# Side-chain swaps in a minibinder against a MerR-type protein

## The starting design

The target was a bacterial HTH MerR-type domain-containing protein, possibly represented by a single domain, and the binder was a 71-residue minibinder. Nothing here was measured: all structures were predicted, and every judgment about binding was inferred from them.

Target sequence: MHEREHVKSRPVYVISVAAEITGLHPRTLRIYEERGLLTPVRRNRIRLYSDEDIERVRVIRQLIEAYRLNLAGVRLILEVHERLQVAHDGGDAVEWLIERILEGTRRE

Starting binder sequence: NPTVEELKKLKKDLEELIDELGEKYIKEAKDSGGDEDEIEDLINQYKSGFNIYLKILDKLIEEKEKEEEEQ

Modelled complex:
Amino acid sequence: MHEREHVKSRPVYVISVAAEITGLHPRTLRIYEERGLLTPVRRNRIRLYSDEDIERVRVIRQLIEAYRLNLAGVRLILEVHERLQVAHDGGDAVEWLIERILEGTRRE
Amino acid sequence: NPTVEELKKLKKDLEELIDELGEKYIKEAKDSGGDEDEIEDLINQYKSGFNIYLKILDKLIEEKEKEEEEQ
């Protein structure tokens, strides 16, 4: 369990590969960083993204597409989720809520 | 599968966090030299995101309440 989370946080992707994986332009990933939505590791002035960063980008895109949120709104929701998980010790109710919010994109 | 009580507690905790984080982000914008119009726009953007989140949560609570009443 902890090893899996360590592997997911390991910085492995340069920006061009991260952009290809997420289907975004590299400029968009830089904007996400500037707006506080991502914090890629820098090694020798090169941005490196982890699998966790890739998953975070997917969540950002779903919130924007499903609810037409701007980046400030997305930042707030992501921070709230992180703080709720810490306060509830990773609680199942918090994960259930997050999943239902993201699933709302497929209601119809 | 959370209960209605767990969801209501989560909503209360979320509302408290939103207030705390909203104040933090407004302070950051002021410290970065944001003017009054920029600050007001930021507040409205945070309220919009929060209202969407609350609307979904309220709908989920209502659905759970109906399930418990049908038993």
């Amino acid at each position: 369990m902890h090893e899996r989370e360590h592997v997911k946080s390991r910085p492995v992707y340069v920006i061009s590969v991260a952009a290809e994986i997420t289907g975004l332009h590299p400029r968009t990933l830089r904007i996400y960083e500037e707006r506080g939505l991502l914090t890629p590791v820098r090694r020798n002035r090169i941005r490196l993204y982890s699998d966790e960063d890739i998953e975070r980008v997917r969540v950002i895109r779903q919130l924007i597409e499903a609810y037409r949120l701007n980046l400030a709104g997305v930042r707030l929701i992501l921070e709230v989720h992180e703080r709720l998980q810490v306060a509830h010790d990773g609680g199942d109710a918090v994960e259930w809520l997050i999943e239902r919010i993201l699933e709302g994109t497929r209601r119809e | 599968n959370p209960t209605v009580e767990e969801l209501k507690k989560l909503k209360k905790d979320l509302e408290e966090l939103i207030d705390e984080l909203g104040e933090k982000y407004i302070k950051e914008a002021k410290d970065s030299g944001g003017d009054e119009d920029e600050i007001e726009d930021l507040i409205n953007q945070y309220k919009s995101g929060f209202n969407i989140y609350l609307k979904i949560l309220d709908k989920l609570i209502e659905e759970k309440e109906k399930e418990e009443e049908e038993q």

The binder laid two helices against a mostly helical site. Its first helix ran along the target's Leu76, Val80, Leu84 and His88, with salt bridges to Glu79 and Arg83. Its second helix stretched from the target's Arg68–Asn70 loop, past Ile77, Leu97 and Ile101, to Trp96. Throughout, residues numbered 64 or lower belong to the binder, and those numbered 67 or higher to the target.

## The Leu76–His88 face

Round 1. Carrying L10N and Y46V, the binder was predicted to bind more weakly than the running best, then the starting design. Leu10 had packed against the target's Leu84, His88, Ala93, Val94 and Leu97, whereas Asn10 reached only His88. Val46 kept Leu76 but lost Ala72. A polar amide probably suited the largely nonpolar pocket at position 10 poorly, although either swap could have contributed.

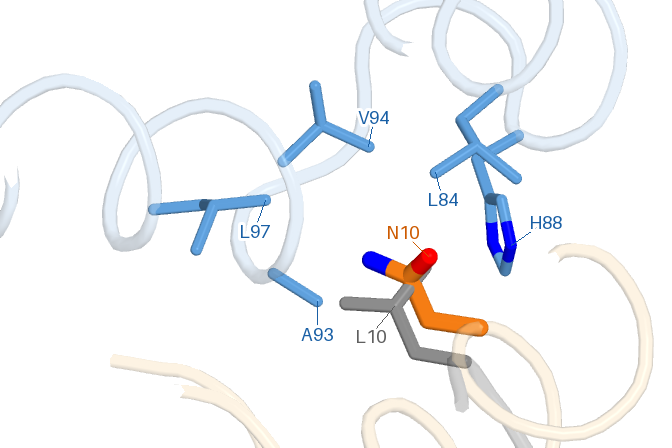
L10N beside the target's Leu84, His88, Ala93, Val94 and Leu97, with the old side chain gray, the new one orange and target residues blue. Each close-up shows one of several predicted models, with close polar atoms joined by dashes; only those that persist from model to model count as bonds in the text.

Round 2. Y46I was binding-neutral in the prediction and was not kept. Isoleucine retained the tyrosine's contact with the target's Leu76 and gave up Ala72, while the binder's Gln45 gained a hydrogen bond to the Asn70 backbone. The aromatic ring appeared dispensable here.

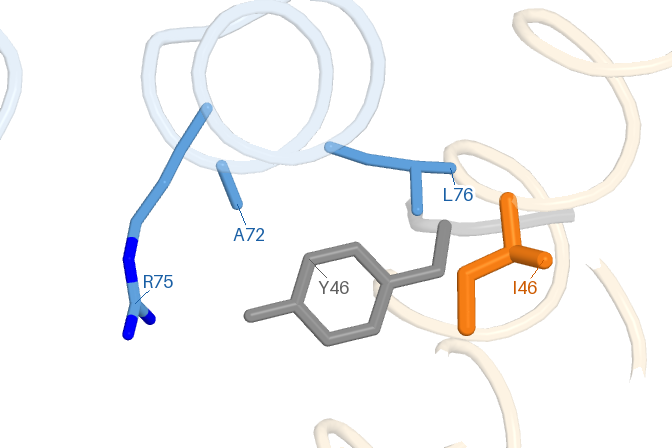
Y46I with the target's Ala72, Arg75 and Leu76.

Round 3. The L21M variant's computed affinity was lower than that of the running best. Both side chains touched the target's Leu76 and Glu79, but methionine traded Val80 for Arg83. The flexible chain may have fitted this hydrophobic surface less snugly than branched leucine.

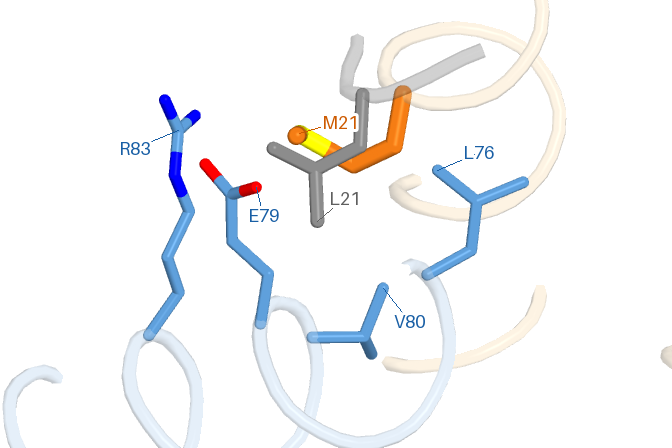
L21M with the target's Leu76, Glu79, Val80 and Arg83.

Round 4. For the variant with Y53F and L60E, the modelled interface bound better, and it became the running best. Phe53 gave up the tyrosine's hydrogen bond and packing with the target's His81, kept Ile77, Leu97 and Ile101, and added Val80. Glu60 stayed on Trp96 but lost Arg100. A ring without a hydroxyl plausibly suited the nonpolar patch, but this round did not separate the swaps.

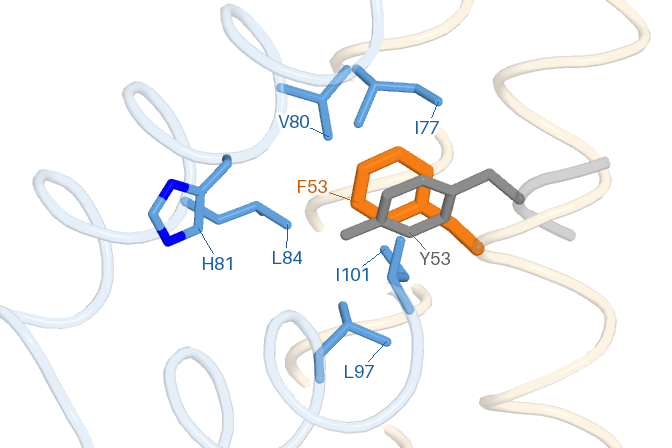
Y53F among the target's Ile77, Val80, His81, Leu84, Leu97 and Ile101.

Round 5. With E20K and F53A, the binder was expected to be weaker than the running best. Lys20 lost the glutamate's salt bridge to the target's Arg83, and Ala53 only grazed Leu97 and Ile101. Losing a charge pair and emptying the hydrophobic patch were both plausible costs.

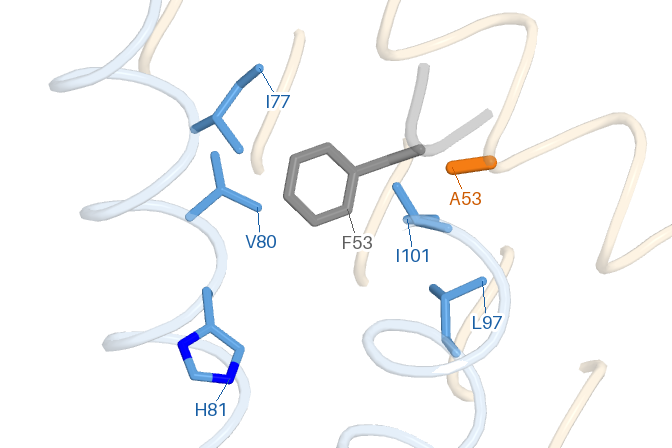
F53A with the target's Ile77, Val80, His81, Leu97 and Ile101.

Round 6. Y46I, now made alongside Phe53 and Glu60, was a predicted gain for binding and was carried forward. Isoleucine again held the target's Leu76 without Ala72, and the binder's Ile52 regained contact with Leu69. The contacts did not clearly explain the difference from round 2, but the swap's value seemed to depend on the surrounding sequence.

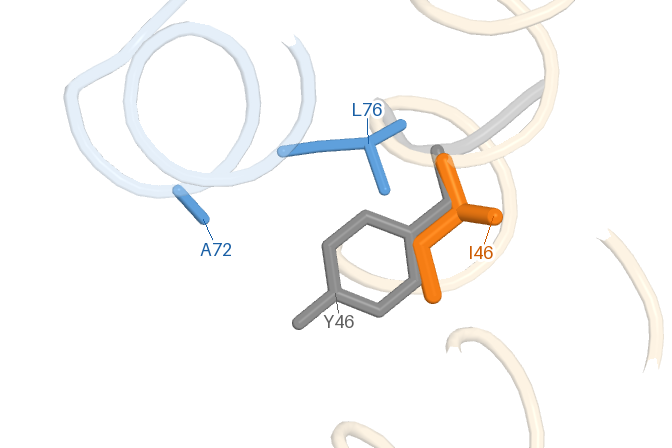
Y46I with the target's Ala72 and Leu76.

## His88 and the central hydrophobic patch

Round 7. The K9R variant's predicted affinity was about the same as that of the running best, which stayed in place. Arginine rested against the target's His88 as lysine had, suggesting that either long, basic side chain would serve.

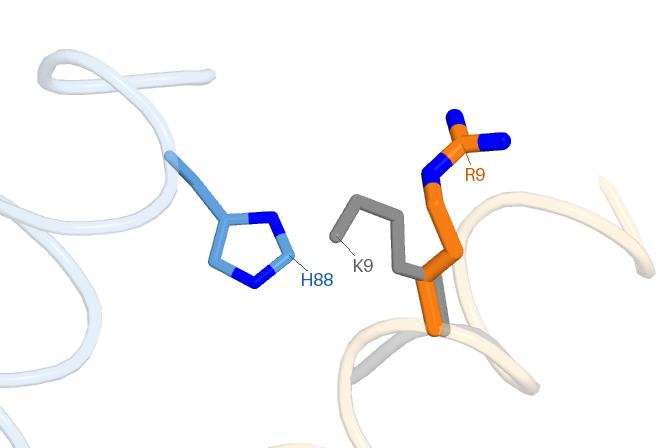
K9R beside the target's His88.

Round 8. With L10I and F53L, the interface was computed to bind worse. Ile10 kept the target's His88 and Ala93 and added Val94, while Leu53 lost Ile77. Leucine may have been too small to span the patch that the ring had covered, though L10I could have shared the cost.

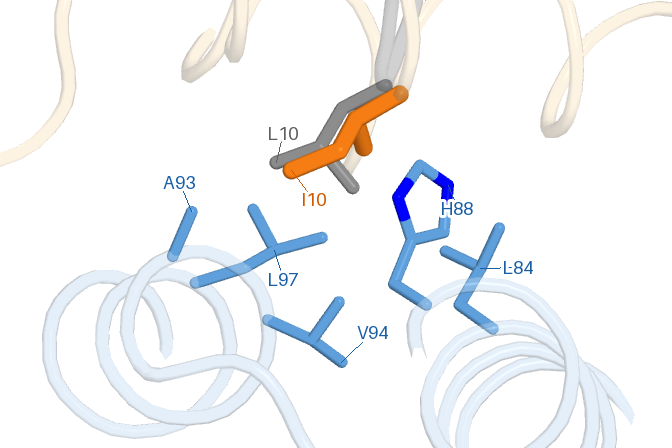
L10I with the target's Leu84, His88, Ala93, Val94 and Leu97.

Round 9. Carrying F53Y, the binder was modelled as weaker than the running best. Tyrosine kept all of the phenylalanine's packing and added a hydrogen bond to the backbone of the target's Ile77. That bond probably did not repay the cost of moving a hydroxyl out of water into nonpolar surroundings. This single swap showed a preference for phenylalanine independently of L60E.

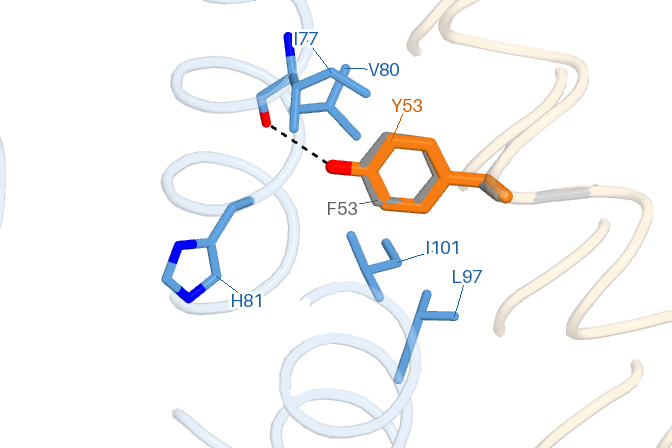
F53Y with the target's Ile77, Val80, His81, Leu97 and Ile101.

Round 10. Together, L7E and F50V were a predicted loss for binding. Glu7 still lay against the target's Trp96, but placed a charge where leucine had been. Phe50 had covered Leu76 and Val80, whereas valine scarcely reached Leu76. Either change could have weakened the hydrophobic packing.

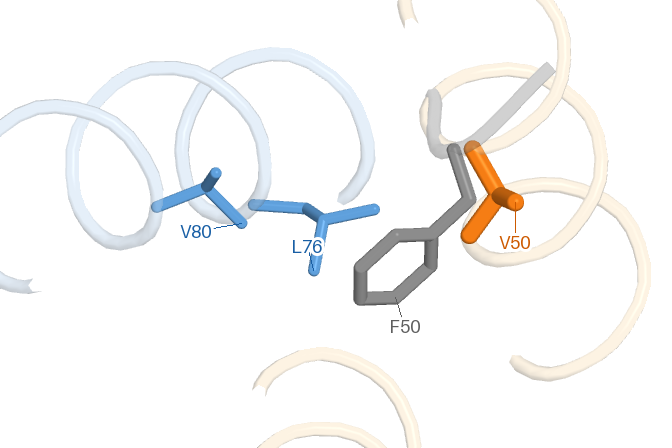
F50V with the target's Leu76 and Val80.

## Trp96 and the flanks of the site

Round 11. With P2M and K24D, the computed affinity was far lower than that of the running best. Met2 kept the target's Ala93 but lost the proline's contact with Trp96. Asp24 lost the lysine's salt bridge to Glu79, an acidic residue that might also have repelled it. The binder's Phe50 came off Leu76 and Val80 as well, so the disturbance spread beyond the swapped positions.

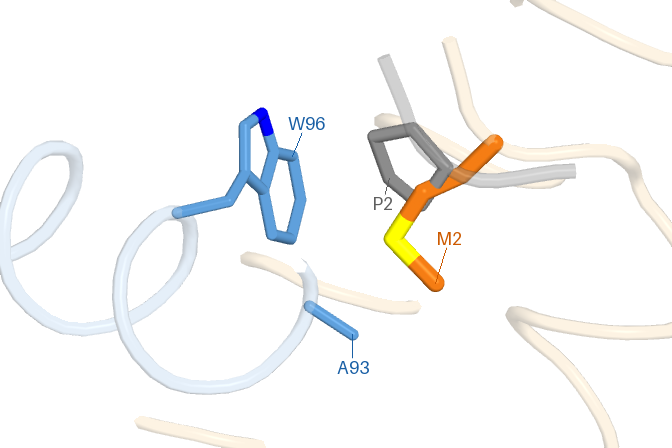
P2M with the target's Ala93 and Trp96.

Round 12. For the variant with L7A and L57H, the interface was predicted to bind far worse. Ala7 barely reached the target's Trp96, and His57 left Leu97 and only brushed Trp96. Farther away, the binder's Gln45 lost its hold on Leu69 and Asn70. Replacing both leucines with smaller or more polar residues may have unsettled the second helix.

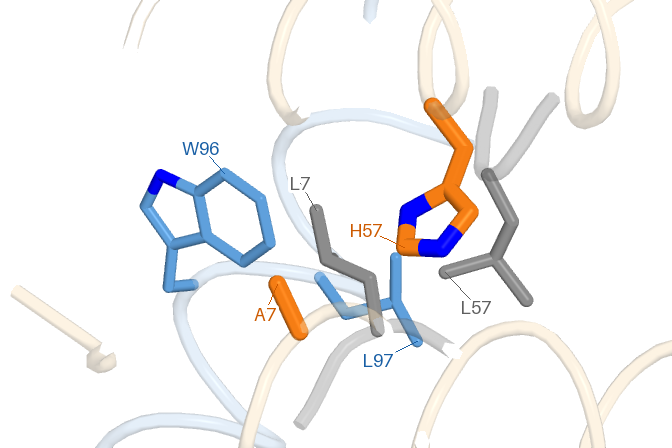
L57H and L7A with the target's Trp96 and Leu97.

Round 13. Carrying I46A and E60K, the binder was expected to be far weaker than the running best. Ala46 lost the target's Leu76 and only skimmed Gly73, and neighbouring Gln45 again let go of the loop. Lys60 still packed on Trp96. Lost bulk at position 46 was a likely cause, although the charge reversal near the target's Arg100 may also have mattered.

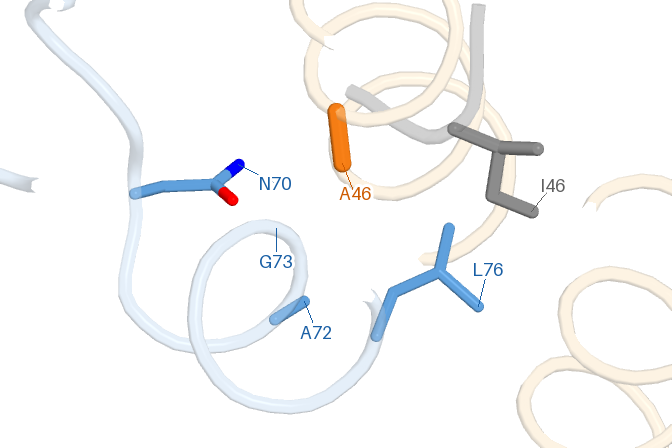
I46A with the target's Asn70, Ala72, Gly73 and Leu76.

Round 14. The pairing of L7Y and L57I was a computed loss for binding. Tyr7 kept the target's Trp96 and added Ala93, and Ile57 stayed on Leu97. However, the binder's Pro2 lost Trp96, and Phe50 lost Leu76 and Val80. The new shapes seemed to disturb packing elsewhere while preserving their own contacts.

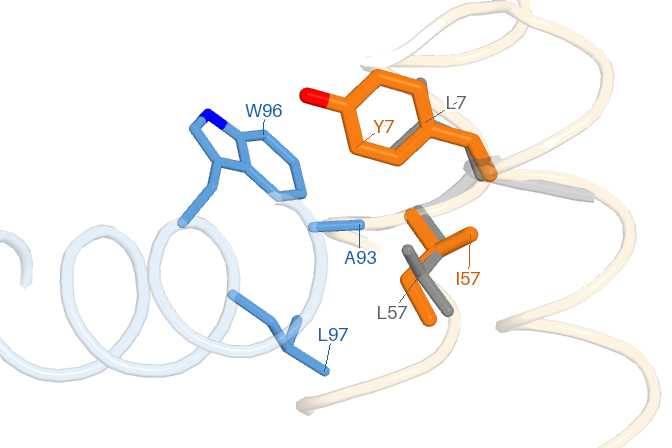
L7Y and L57I with the target's Ala93, Trp96 and Leu97.

Round 15. The D13V variant's modelled affinity was lower than that of the running best. Aspartate had hydrogen-bonded to the target's His88, whereas valine could not and made only marginal contact with Leu84 and His88. The binder's Lys9 and Leu10 also left His88, suggesting that the hydrogen bond had helped to position this part of the helix.

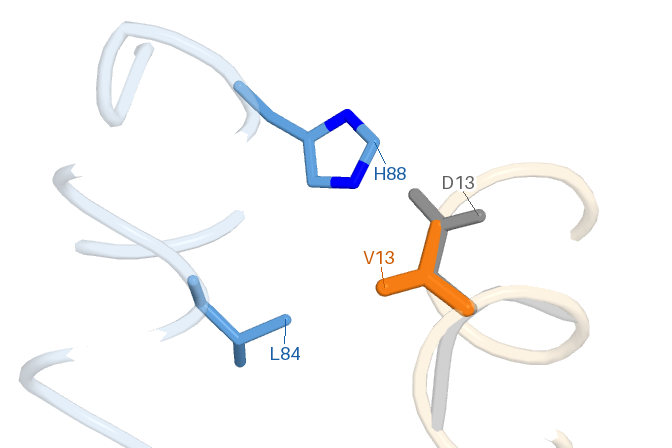
D13V with the target's Leu84 and His88.

Round 16. With Y25A and I46L, the predicted interface bound worse. Tyr25 had packed against the target's Arg75, Leu76 and Glu79 and hydrogen-bonded to Glu79, but alanine made no lasting contact. The binder's Lys24 and Glu28 also lost their salt bridges, to Glu79 and Arg75 respectively. Leu46 still touched Leu76, so the missing tyrosine was the likelier cause, though it was not tested alone.

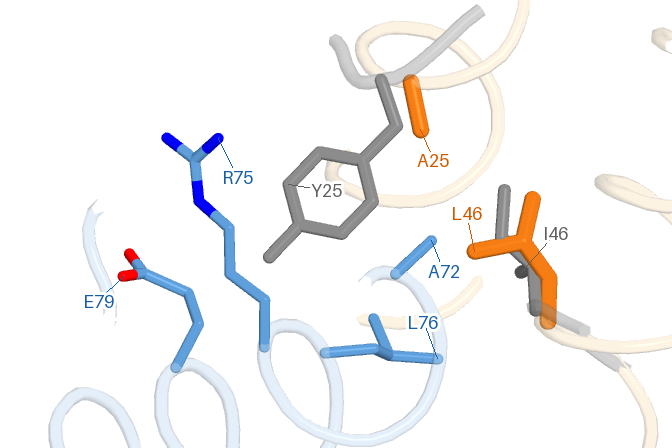
Y25A and I46L with the target's Ala72, Arg75, Leu76 and Glu79.

## The Arg68–Asn70 loop and the Trp96 helix

Round 17. Carrying S48K and K64Q, the binder was predicted to be stronger, and it replaced the running best. Ser48 had hardly touched the target's Leu69. Lys48 packed against it and hydrogen-bonded to the backbone of Tyr67 and Arg68, a natural role for a long chain tipped with an amino group. Position 64 had no steady contact before or after, which pointed to S48K without isolating it.

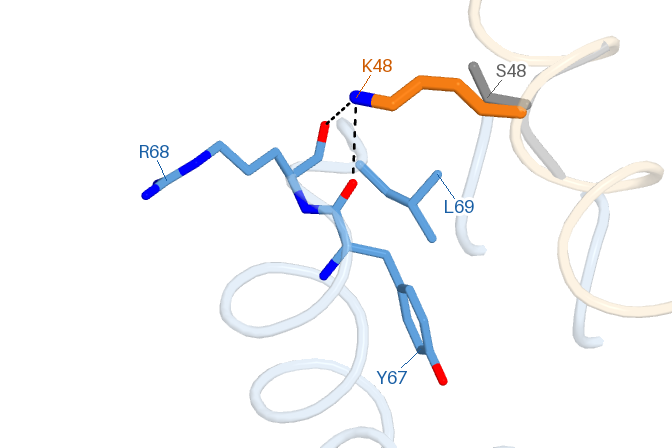
S48K with the target's Tyr67, Arg68 and Leu69.

Round 18. L10V with I56T was binding-neutral in the model, and neither swap was kept. Val10 held the target's His88 and exchanged Ala93 for Leu84. Thr56 lost Ile101 but retained Trp96, Leu97 and Arg100. These smaller branched side chains apparently preserved enough packing, at least in combination.

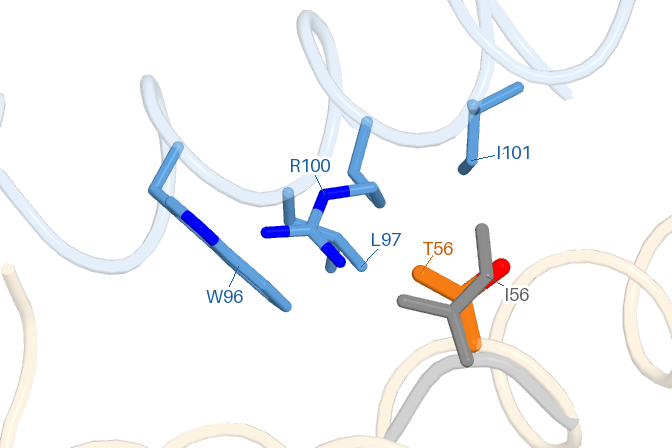
I56T with the target's Trp96, Leu97, Arg100 and Ile101.

Round 19. With K48I and E60W, the expected affinity was lower than that of the running best. Ile48 kept the target's Leu69 but could not form the lysine's backbone hydrogen bonds. Trp60 added Ala93 and Arg100 to its Trp96 contact, while the binder's Pro2 and Leu7 lost Trp96. The missing hydrogen bonds, crowding by the large ring, or both could have been responsible.

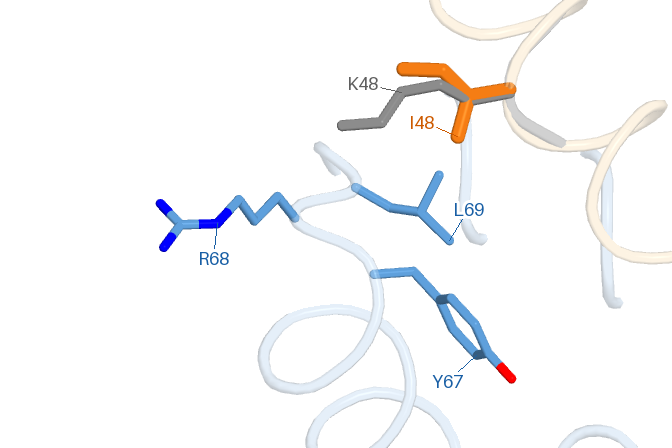
K48I with the target's Tyr67, Arg68 and Leu69.

## The final design

The best design overall came from round 17 and carried Y46I, S48K, Y53F, L60E and K64Q. It was predicted to bind far better than the starting design, and its interface was modelled with confidence.

Final binder sequence: NPTVEELKKLKKDLEELIDELGEKYIKEAKDSGGDEDEIEDLINQIKKGFNIFLKILDKEIEEQEKEEEEQ

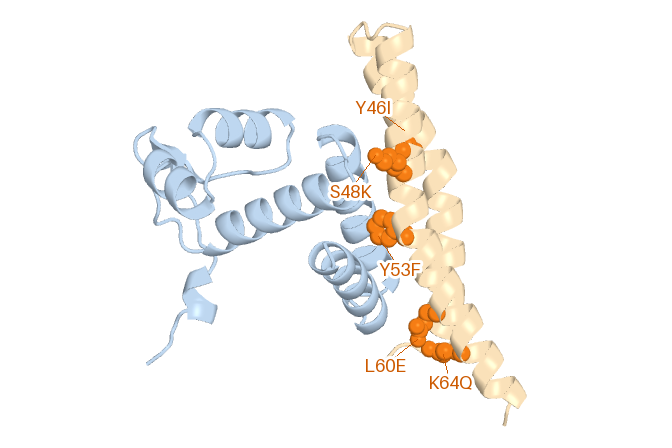
The whole final complex, with the target pale blue, the binder pale orange and the side chains that differ from the start as orange spheres.

## What the target wants from a binder

The predictions favored a hydrophobic centre, with phenylalanine rather than tyrosine at binder position 53 against the target's Ile77, Val80, Leu97 and Ile101. Around Leu76, they favored leucine over methionine at 21 and, in the later background, isoleucine over tyrosine at 46. Paired swaps gave less certain support to Phe50 at the centre and to Pro2, Leu7 and Leu57 near Trp96 and Leu97.

At the edges, the predictions favored matched polar partners, most clearly the binder's Asp13 for the target's His88. Evidence from pairs also supported Glu20 for Arg83, Lys24 and Tyr25 for Glu79, and Lys48 for the backbone of Tyr67 and Arg68. Position 9 accepted arginine, and positions 10 and 56 jointly accepted valine and threonine.

The predictions disfavored variants that cut large interface side chains down to alanine, reversed the charge in a salt bridge, or put polar groups into the nonpolar patch at position 53. An added contact did not guarantee stronger predicted binding, particularly when established contacts were lost elsewhere.